The target is an SMI1/KNR4 family (SUKH-1) protein from Flavobacteriaceae: MIQFEIENELITQEELEEFEQQLDGLKLPEDYKAHMLKYNGGITIEDYICGDNENIKFMYFLPIKYGSDTMENSLIAREDVLPINDIYIGAVRGGELCMSLGENNGSIYVFYSDGERIDLASSFTEFINGLSLM

The starting design is a 75-residue minibinder: GMTEEEEKELLAILKERIDEEFAEIRRNGGTMSDVDDLVRRLLAEFQGIDSAYVRAEATARVKQHRYDFRKEQKR

Modelled complex:
Amino acid sequence: MIQFEIENELITQEELEEFEQQLDGLKLPEDYKAHMLKYNGGITIEDYICGDNENIKFMYFLPIKYGSDTMENSLIAREDVLPINDIYIGAVRGGELCMSLGENNGSIYVFYSDGERIDLASSFTEFINGLSLM
Amino acid sequence: GMTEEEEKELLAILKERIDEEFAEIRRNGGTMSDVDDLVRRLLAEFQGIDSAYVRAEATARVKQHRYDFRKEQKR
């Protein structure tokens, strides 16, 4: 029973496809695309934790095209930091929320500045279903 | 590249500056639009930092300030 708030202009199917074309042949998961068409990001005002990780507090997903910090900007930021087929999709307190687009398409983890990675879900839907109110 | 000591010094300077810029918005009664303009400017500036560690730490601090400001706004 999670409540996302919309912060930015919503994107069209065409705008989502334009972003996807920047991924060098990689494809976004269909469940993630559905979320992005509905919310184009999304922020939680209530305090949600990620799965059973009481120390990992969800903040928001990055918007496409419209916003102060976009998915497009994050494609540059990931270079030489994340594995080649991974992207940033959002933020938790103190860390970056990432999604793998390769063979484990849609798996989600958090990445911290010291290089630590904590796997959170095998899909976007599993990640969403794992969010729980503190 | 930067040495560990140079990273530590730069990050300390950036954290203080980030904290002060957001505090200034609050003191002046600024809006979420002012915060988003600041976020856009800071993140663009940080792209030029030659340390992935410093960029990540500074970016996280900016995002945390933005999030906290948004939560302070009533719904």

The target's site includes nonpolar and aromatic residues (I43, I45, M59, Y60), acids (E5, E7, D47, D69, E96), the basic R93 and the small loop residues S68, G94 and S113. The binder meets it with its second and third helices. All structures and effects on binding here are a model's predictions, not measurements.

Edits are always to the binder, and the residues they touch belong to the target. Each mutant is made from, and compared with, the best design so far.

What does Y53Q+Y67I+R70L+R75Y do to the starting design? On helix 3, Y53 rests on S113, Y67 contacts I43, M59, R93 and the T44 backbone, and R70 pairs with E5 and E7 while lying against I43 and I45. The terminal R75 also pairs with E5. Predicted binding is much weaker, with no reliable placement of the binder. Losing two rings and several salt bridges at once probably removes too much.

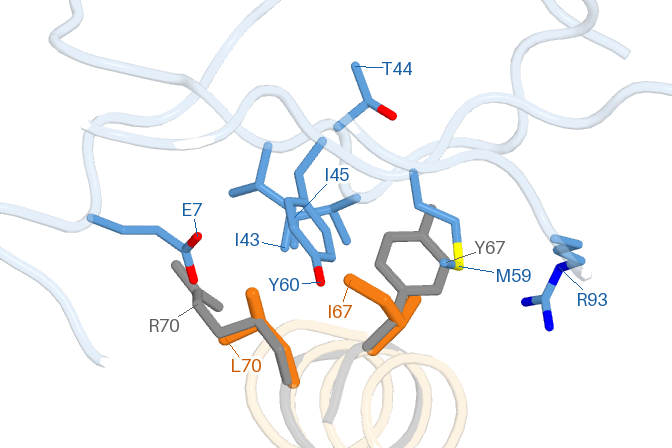
Y67I and R70L overlaid on the earlier pose near target I43, I45 and M59, with old side chains gray, new ones orange and target residues blue. These views use one predicted model apiece and draw its polar contacts as dashes; some don't hold up in repeat predictions, and the text doesn't count them.

How does D36N+R40N+R70H+K71L fare? D36 and R40, on helix 2, touch S68. R70 pairs with E5 and E7, while K71 pairs with D47 and hydrogen-bonds to the I45 backbone. The mutant is predicted to bind far worse, and its position is uncertain. Removing three positive charges may be costly against an acidic surface.

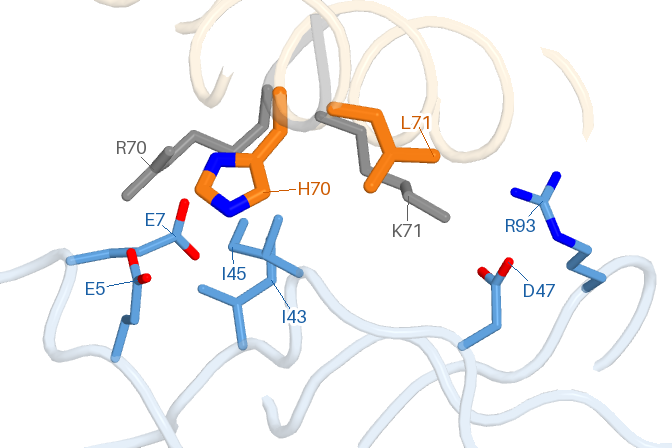
R70H and K71L overlaid on the earlier pose near target E5, E7, I45 and D47.

What happens when Q64F+R70Y puts two rings on helix 3? Q64 hydrogen-bonds to R93, and R70 bridges to E5 and E7. The pair is predicted to stabilize the complex and is carried forward. F64 lies against R93, while Y70 hydrogen-bonds to E5 and covers E7, I43 and I45. Tyrosine plausibly suits this mixed patch, offering a ring to the isoleucines and a hydroxyl to the acid, though F64 may share the credit. The binder's D68 loses its salt bridge to R93, but its Y67 gains contact with Y60.

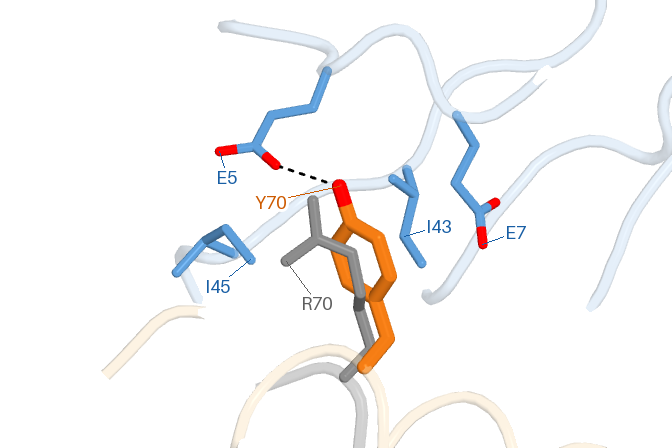
R70Y with target E5, E7, I43 and I45.

What about M32Y+Y53L? M32, on helix 2, only grazes E7, and Y53 rests on S113. These edits are expected to reduce affinity sharply, leaving no dependable binding arrangement. Leucine may be a poor substitute for a flat ring, or the new tyrosine may crowd its surroundings; such sparse contacts cannot settle it.

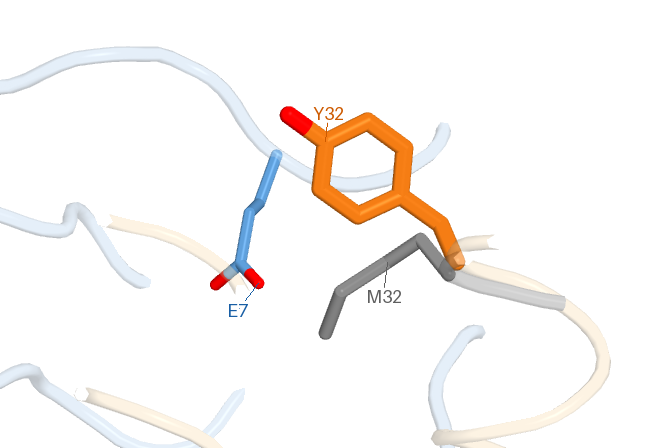
M32Y overlaid on the earlier pose near target E7.

Does Q47M+Y53F make a difference? Q47, on helix 2, touches A77, and Y53 touches S113. Predicted binding is essentially unchanged, so neither edit is kept. M47 reaches both I76 and A77, and F53 stays on S113, suggesting that the tyrosine's hydroxyl is dispensable.

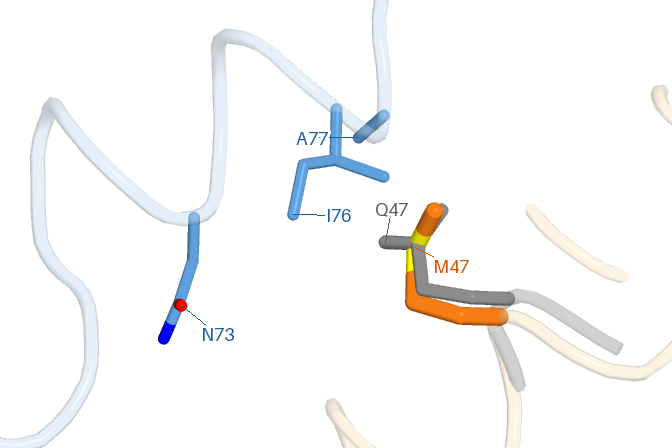
Q47M with target N73, I76 and A77.

What follows from E57R+A60M, midway along helix 3? E57 hydrogen-bonds to S113, and the small A60 sits against G94. The mutant is predicted to bind worse. R57 still touches S113 but loses the hydrogen bond, while M60 spreads over G94, G95 and E96. The lost bond may matter, or methionine may be too bulky where the helix approaches the target's backbone.

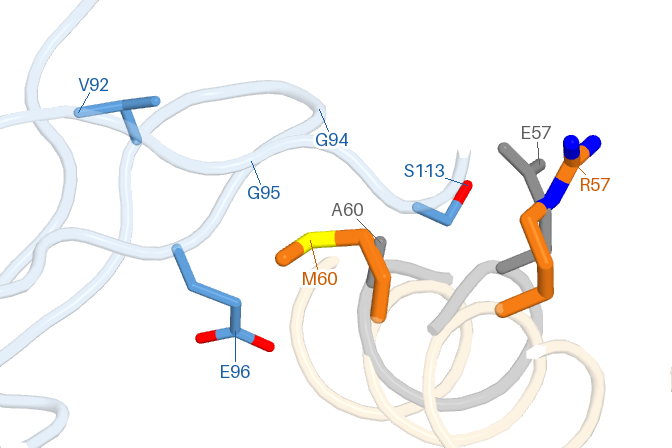
A60M and E57R with target G94, G95, E96 and S113.

How does the complex respond to Y53H+Y70T? Y53 lies on S113, and Y70 hydrogen-bonds to E5 and covers E7, I43 and I45. The edits are predicted to destabilize it severely, and no convincing pose emerges. Threonine is probably too short to span the patch under Y70, although H53 may contribute.

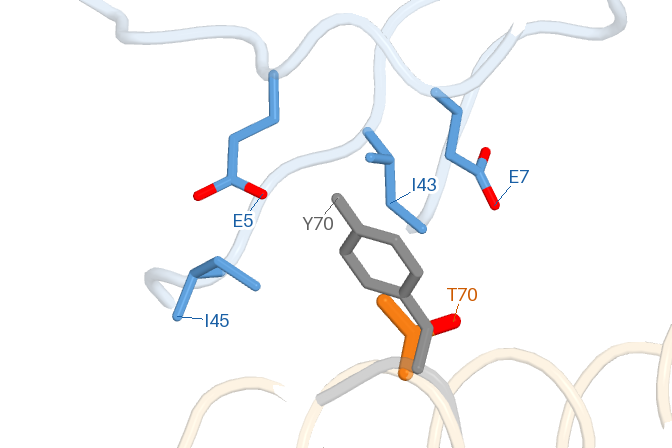
Y70T overlaid on the earlier pose near target E5, E7, I43 and I45.

What comes of A56L+R61L+K63Q+K74R, all on helix 3? A56 touches S113, and R61 has no lasting partner. K63 lies on Y60 and pairs with D69 and E96, while K74 pairs with E5 and touches I45. This set is expected to enhance affinity, and all four edits join the best design so far. L56 extends to F111, and Q63 swaps the salt bridges for hydrogen bonds to the same acids while touching Y60 and A91. R74 keeps the lysine's partners, and L61 makes no steady contact. Added nonpolar contact with the polar links preserved is a plausible explanation, but no edit is tested alone.

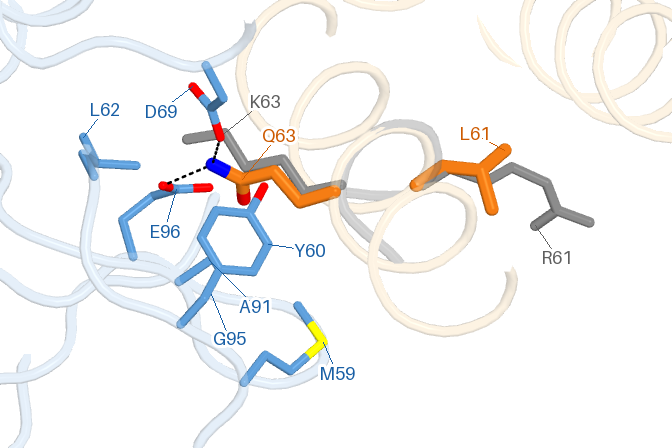
K63Q and R61L with target Y60, D69, A91 and E96.

Where does R40Y+Y53H+R66H+K71W lead? R40 touches S68 and hydrogen-bonds to the G67 backbone, and Y53 touches S113. R66 pairs with E7 and contacts Y60 and S68, while K71 binds D47 and the I45 backbone. Predicted binding is weaker. Y40 stays on S68, H53 hydrogen-bonds to the S113 backbone, H66 hydrogen-bonds to E7, and W71 lies on I45 and E46. Two salt bridges are gone, however, and the binder's D36 loses its bond to S68 and sits near the like-charged E7. Poorer charge matching is the likely cost.

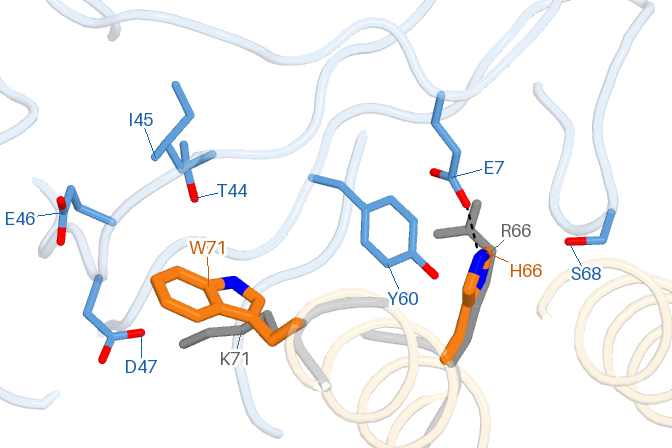
K71W and R66H with target E7, I45, E46 and D47.

What is the effect of L56M+Q63R? L56 contacts F111 and S113, and Q63 hydrogen-bonds to D69 and E96. Expected affinity stays about level, and the edits are not adopted. M56 additionally reaches E96 and Y112, and R63 forms salt bridges with both acids. Those bridges may only repay the cost of drawing a charge away from water.

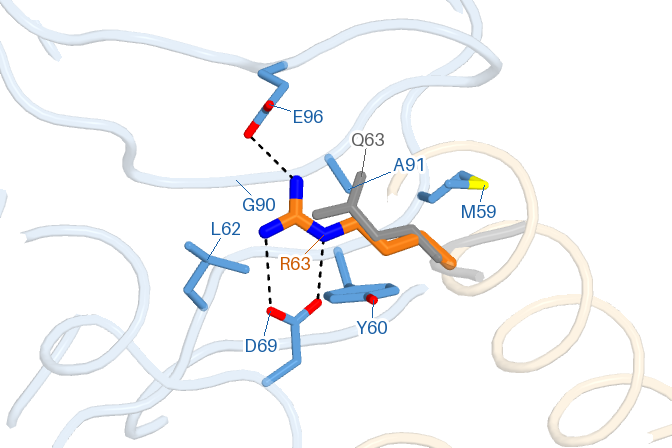
Q63R with target Y60, D69 and E96.

How does D36E+R40F on helix 2 turn out? D36 hydrogen-bonds to S68, and R40 to the G67 backbone. Much weaker binding is predicted, with no clear docking position. The longer glutamate may miss S68, and phenylalanine cannot replace arginine's hydrogen bond, but their shares of the loss are unknown.

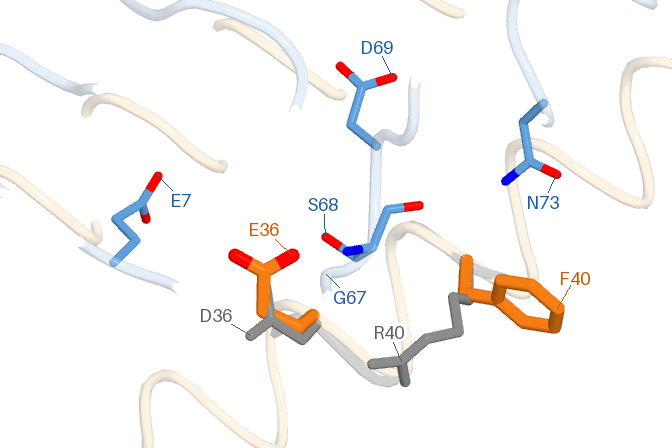
R40F and D36E overlaid on the earlier pose near target G67, S68 and D69.

And E57Q+Y67A? E57 hydrogen-bonds to S113, while Y67 lies across I43, M59 and Y60 and bonds to the T44 backbone. This mutant is predicted to bind far worse and cannot be placed with confidence. Glutamine can still hydrogen-bond, so the likelier cause is alanine leaving the nonpolar patch uncovered.

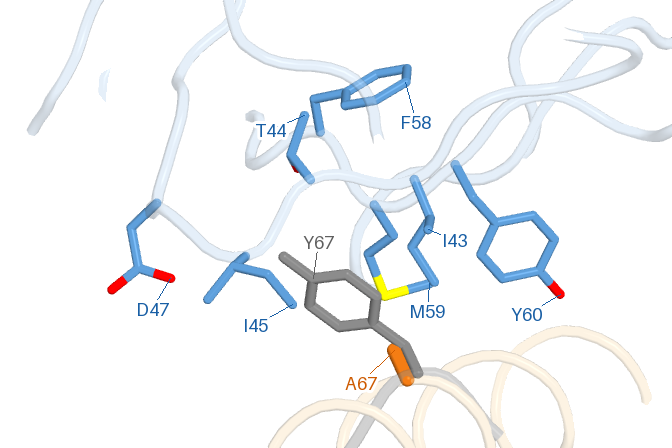
Y67A overlaid on the earlier pose near target I43, T44, M59 and Y60.

What does R40S+F64D change? R40 contacts G67 and S68, and F64 lies against R93. The predicted stability of the complex hardly moves, so the best design so far stands. S40 only brushes S68. D64 pairs with R93 and hydrogen-bonds to the G94 backbone, and the binder's D68 regains its own bridge to R93. That arginine seems to accept either a ring or an acid, though gains there could mask a loss at binder position 40.

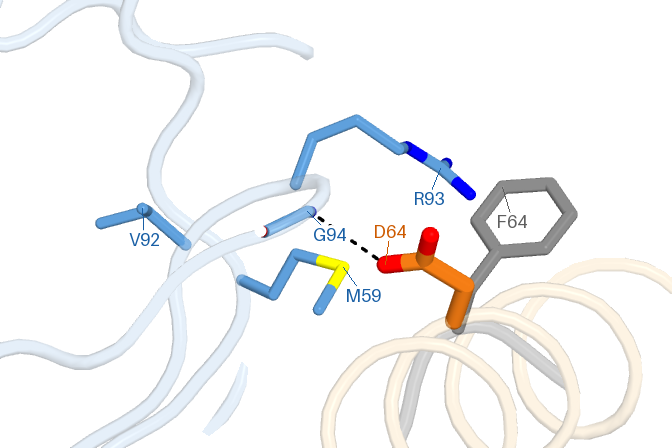
F64D with target R93 and G94.

How about K8Q+Q47L+L61R+H65M? Only Q47 has a steady partner, I76; K8 on helix 1 and L61 and H65 on helix 3 have none. No real change in affinity is expected, and nothing is carried forward. L47 touches I76 and A77, while the other three remain uninvolved. As with methionine earlier, extra nonpolar contact here seems to add little.

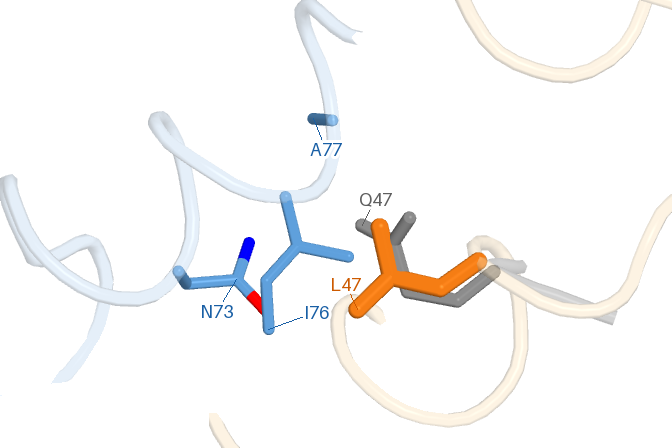
Q47L with target N73, I76 and A77.

What if V39E+Y67D introduces two acids? V39, on helix 2, touches S68, and Y67 covers I43, M59 and Y60. The pair is predicted to destabilize the complex greatly, leaving the pose in doubt. Aspartate probably cannot stand in for a ring on nonpolar side chains, and both charges may be repelled by nearby target acids.

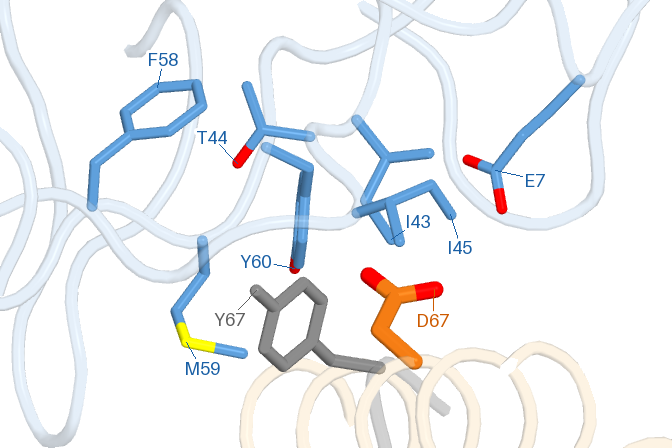
Y67D with target I43, T44, M59 and Y60.

How does R17I+Q63R compare? R17, on helix 1, has no steady target contact, and Q63 bonds to D69 and E96. The mutant is predicted to bind about equally well and is set aside. I17 stays out of the interface, while R63 again pairs with both acids. Glutamine and arginine appear interchangeable here, presumably because both donate hydrogen bonds.

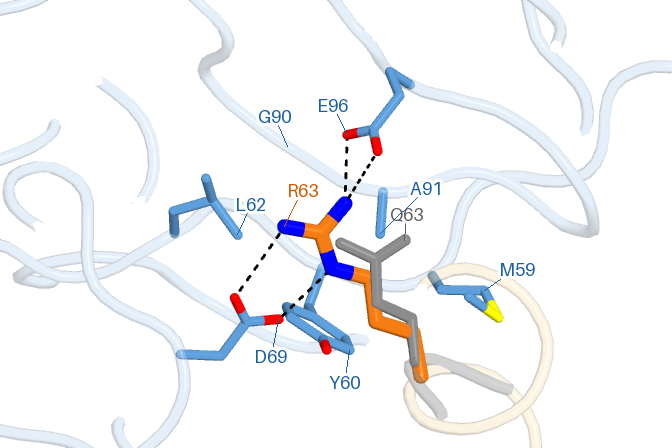
Q63R with target Y60, D69, A91 and E96.

What do two valines do in Q63V+Y67V? Q63 bonds to D69 and E96, Y67 bonds to the T44 backbone, and both touch Y60. A large drop in affinity is expected, and the placement is unreliable. Valine is nonpolar but short, has no side-chain hydrogen-bond donor and is less suited to a helix, any of which could contribute.

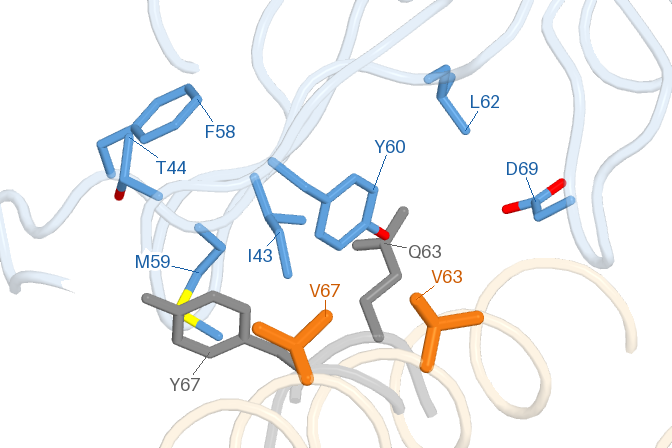
Y67V and Q63V with target I43, M59, Y60 and D69.

What results from F64D+Y67S+Y70R+R74K? F64 lies on R93, Y67 on I43, M59 and Y60, and Y70 on E5, E7, I43 and I45, while R74 pairs with E5. Predicted binding is far weaker, with no trustworthy pose. D64, R70 and K74 have each appeared in designs that dock, so suspicion falls mainly on the small S67.

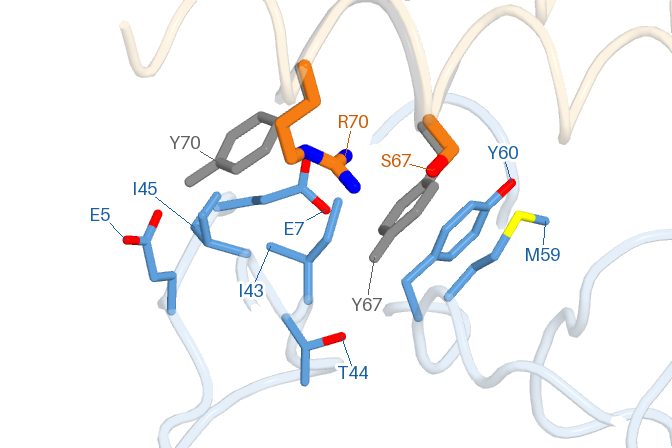
Y67S and Y70R overlaid on the earlier pose near target E5, I43, I45 and M59.

What is predicted for R40T+L56Q+T59I+Y67G? R40 contacts G67 and S68, L56 touches F111 and S113, T59 just reaches E96, and Y67 covers I43, M59 and Y60. The complex is predicted to be strongly destabilized, and the binder's position is unresolved. Glycine removes the ring and tends to loosen helices, while Q56 may suit F111 less well than leucine does.

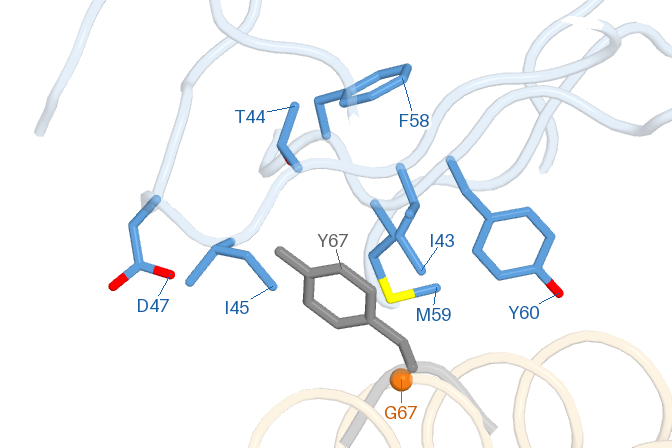
Y67G overlaid on the earlier pose near target I43, T44, M59 and Y60.

The best design overall carries A56L+R61L+K63Q+Q64F+R70Y+K74R. It is predicted to bind much better than the starting design, with a confidently modelled interface. Its sequence is: GMTEEEEKELLAILKERIDEEFAEIRRNGGTMSDVDDLVRRLLAEFQGIDSAYVRLEATALVQFHRYDFYKEQRR

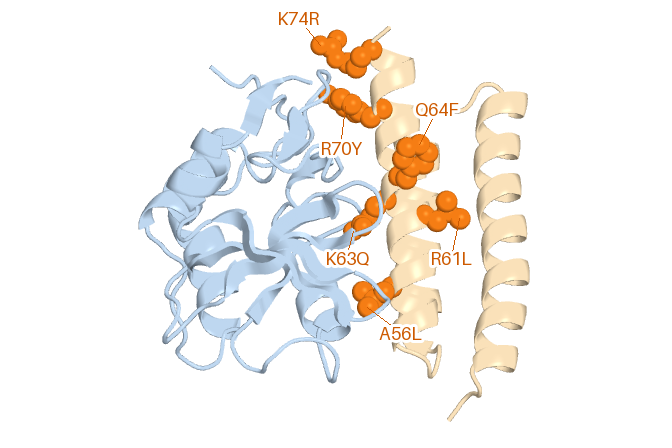
The final complex, with the target pale blue, the binder pale orange and side chains that differ from the start as orange spheres.

The predictions favor a binder whose third helix lays two tyrosines, Y67 and Y70, over the target's I43, I45, M59 and Y60, with hydrogen bonds to T44 and E5. Every mutant replacing Y67 is predicted to bind far worse, although each carries other edits too. Around these rings, the favored design pairs its basic R66, K71 and R74 with the target's E7, D47 and E5.

Elsewhere on the binder, the predictions favor glutamine or arginine at 63 for the target's D69 and E96, leucine or methionine at 56 for F111, and phenylalanine or aspartate at 64 for R93. They also support keeping a ring at 53 and E57 beside the target's S113, the small A60 against G94, and D36 and V39 against S68. Position 47 appears tolerant. The changes to avoid are shrinking either tyrosine at 67 or 70, stripping several positive charges at once, and placing acids against the target's nonpolar patch.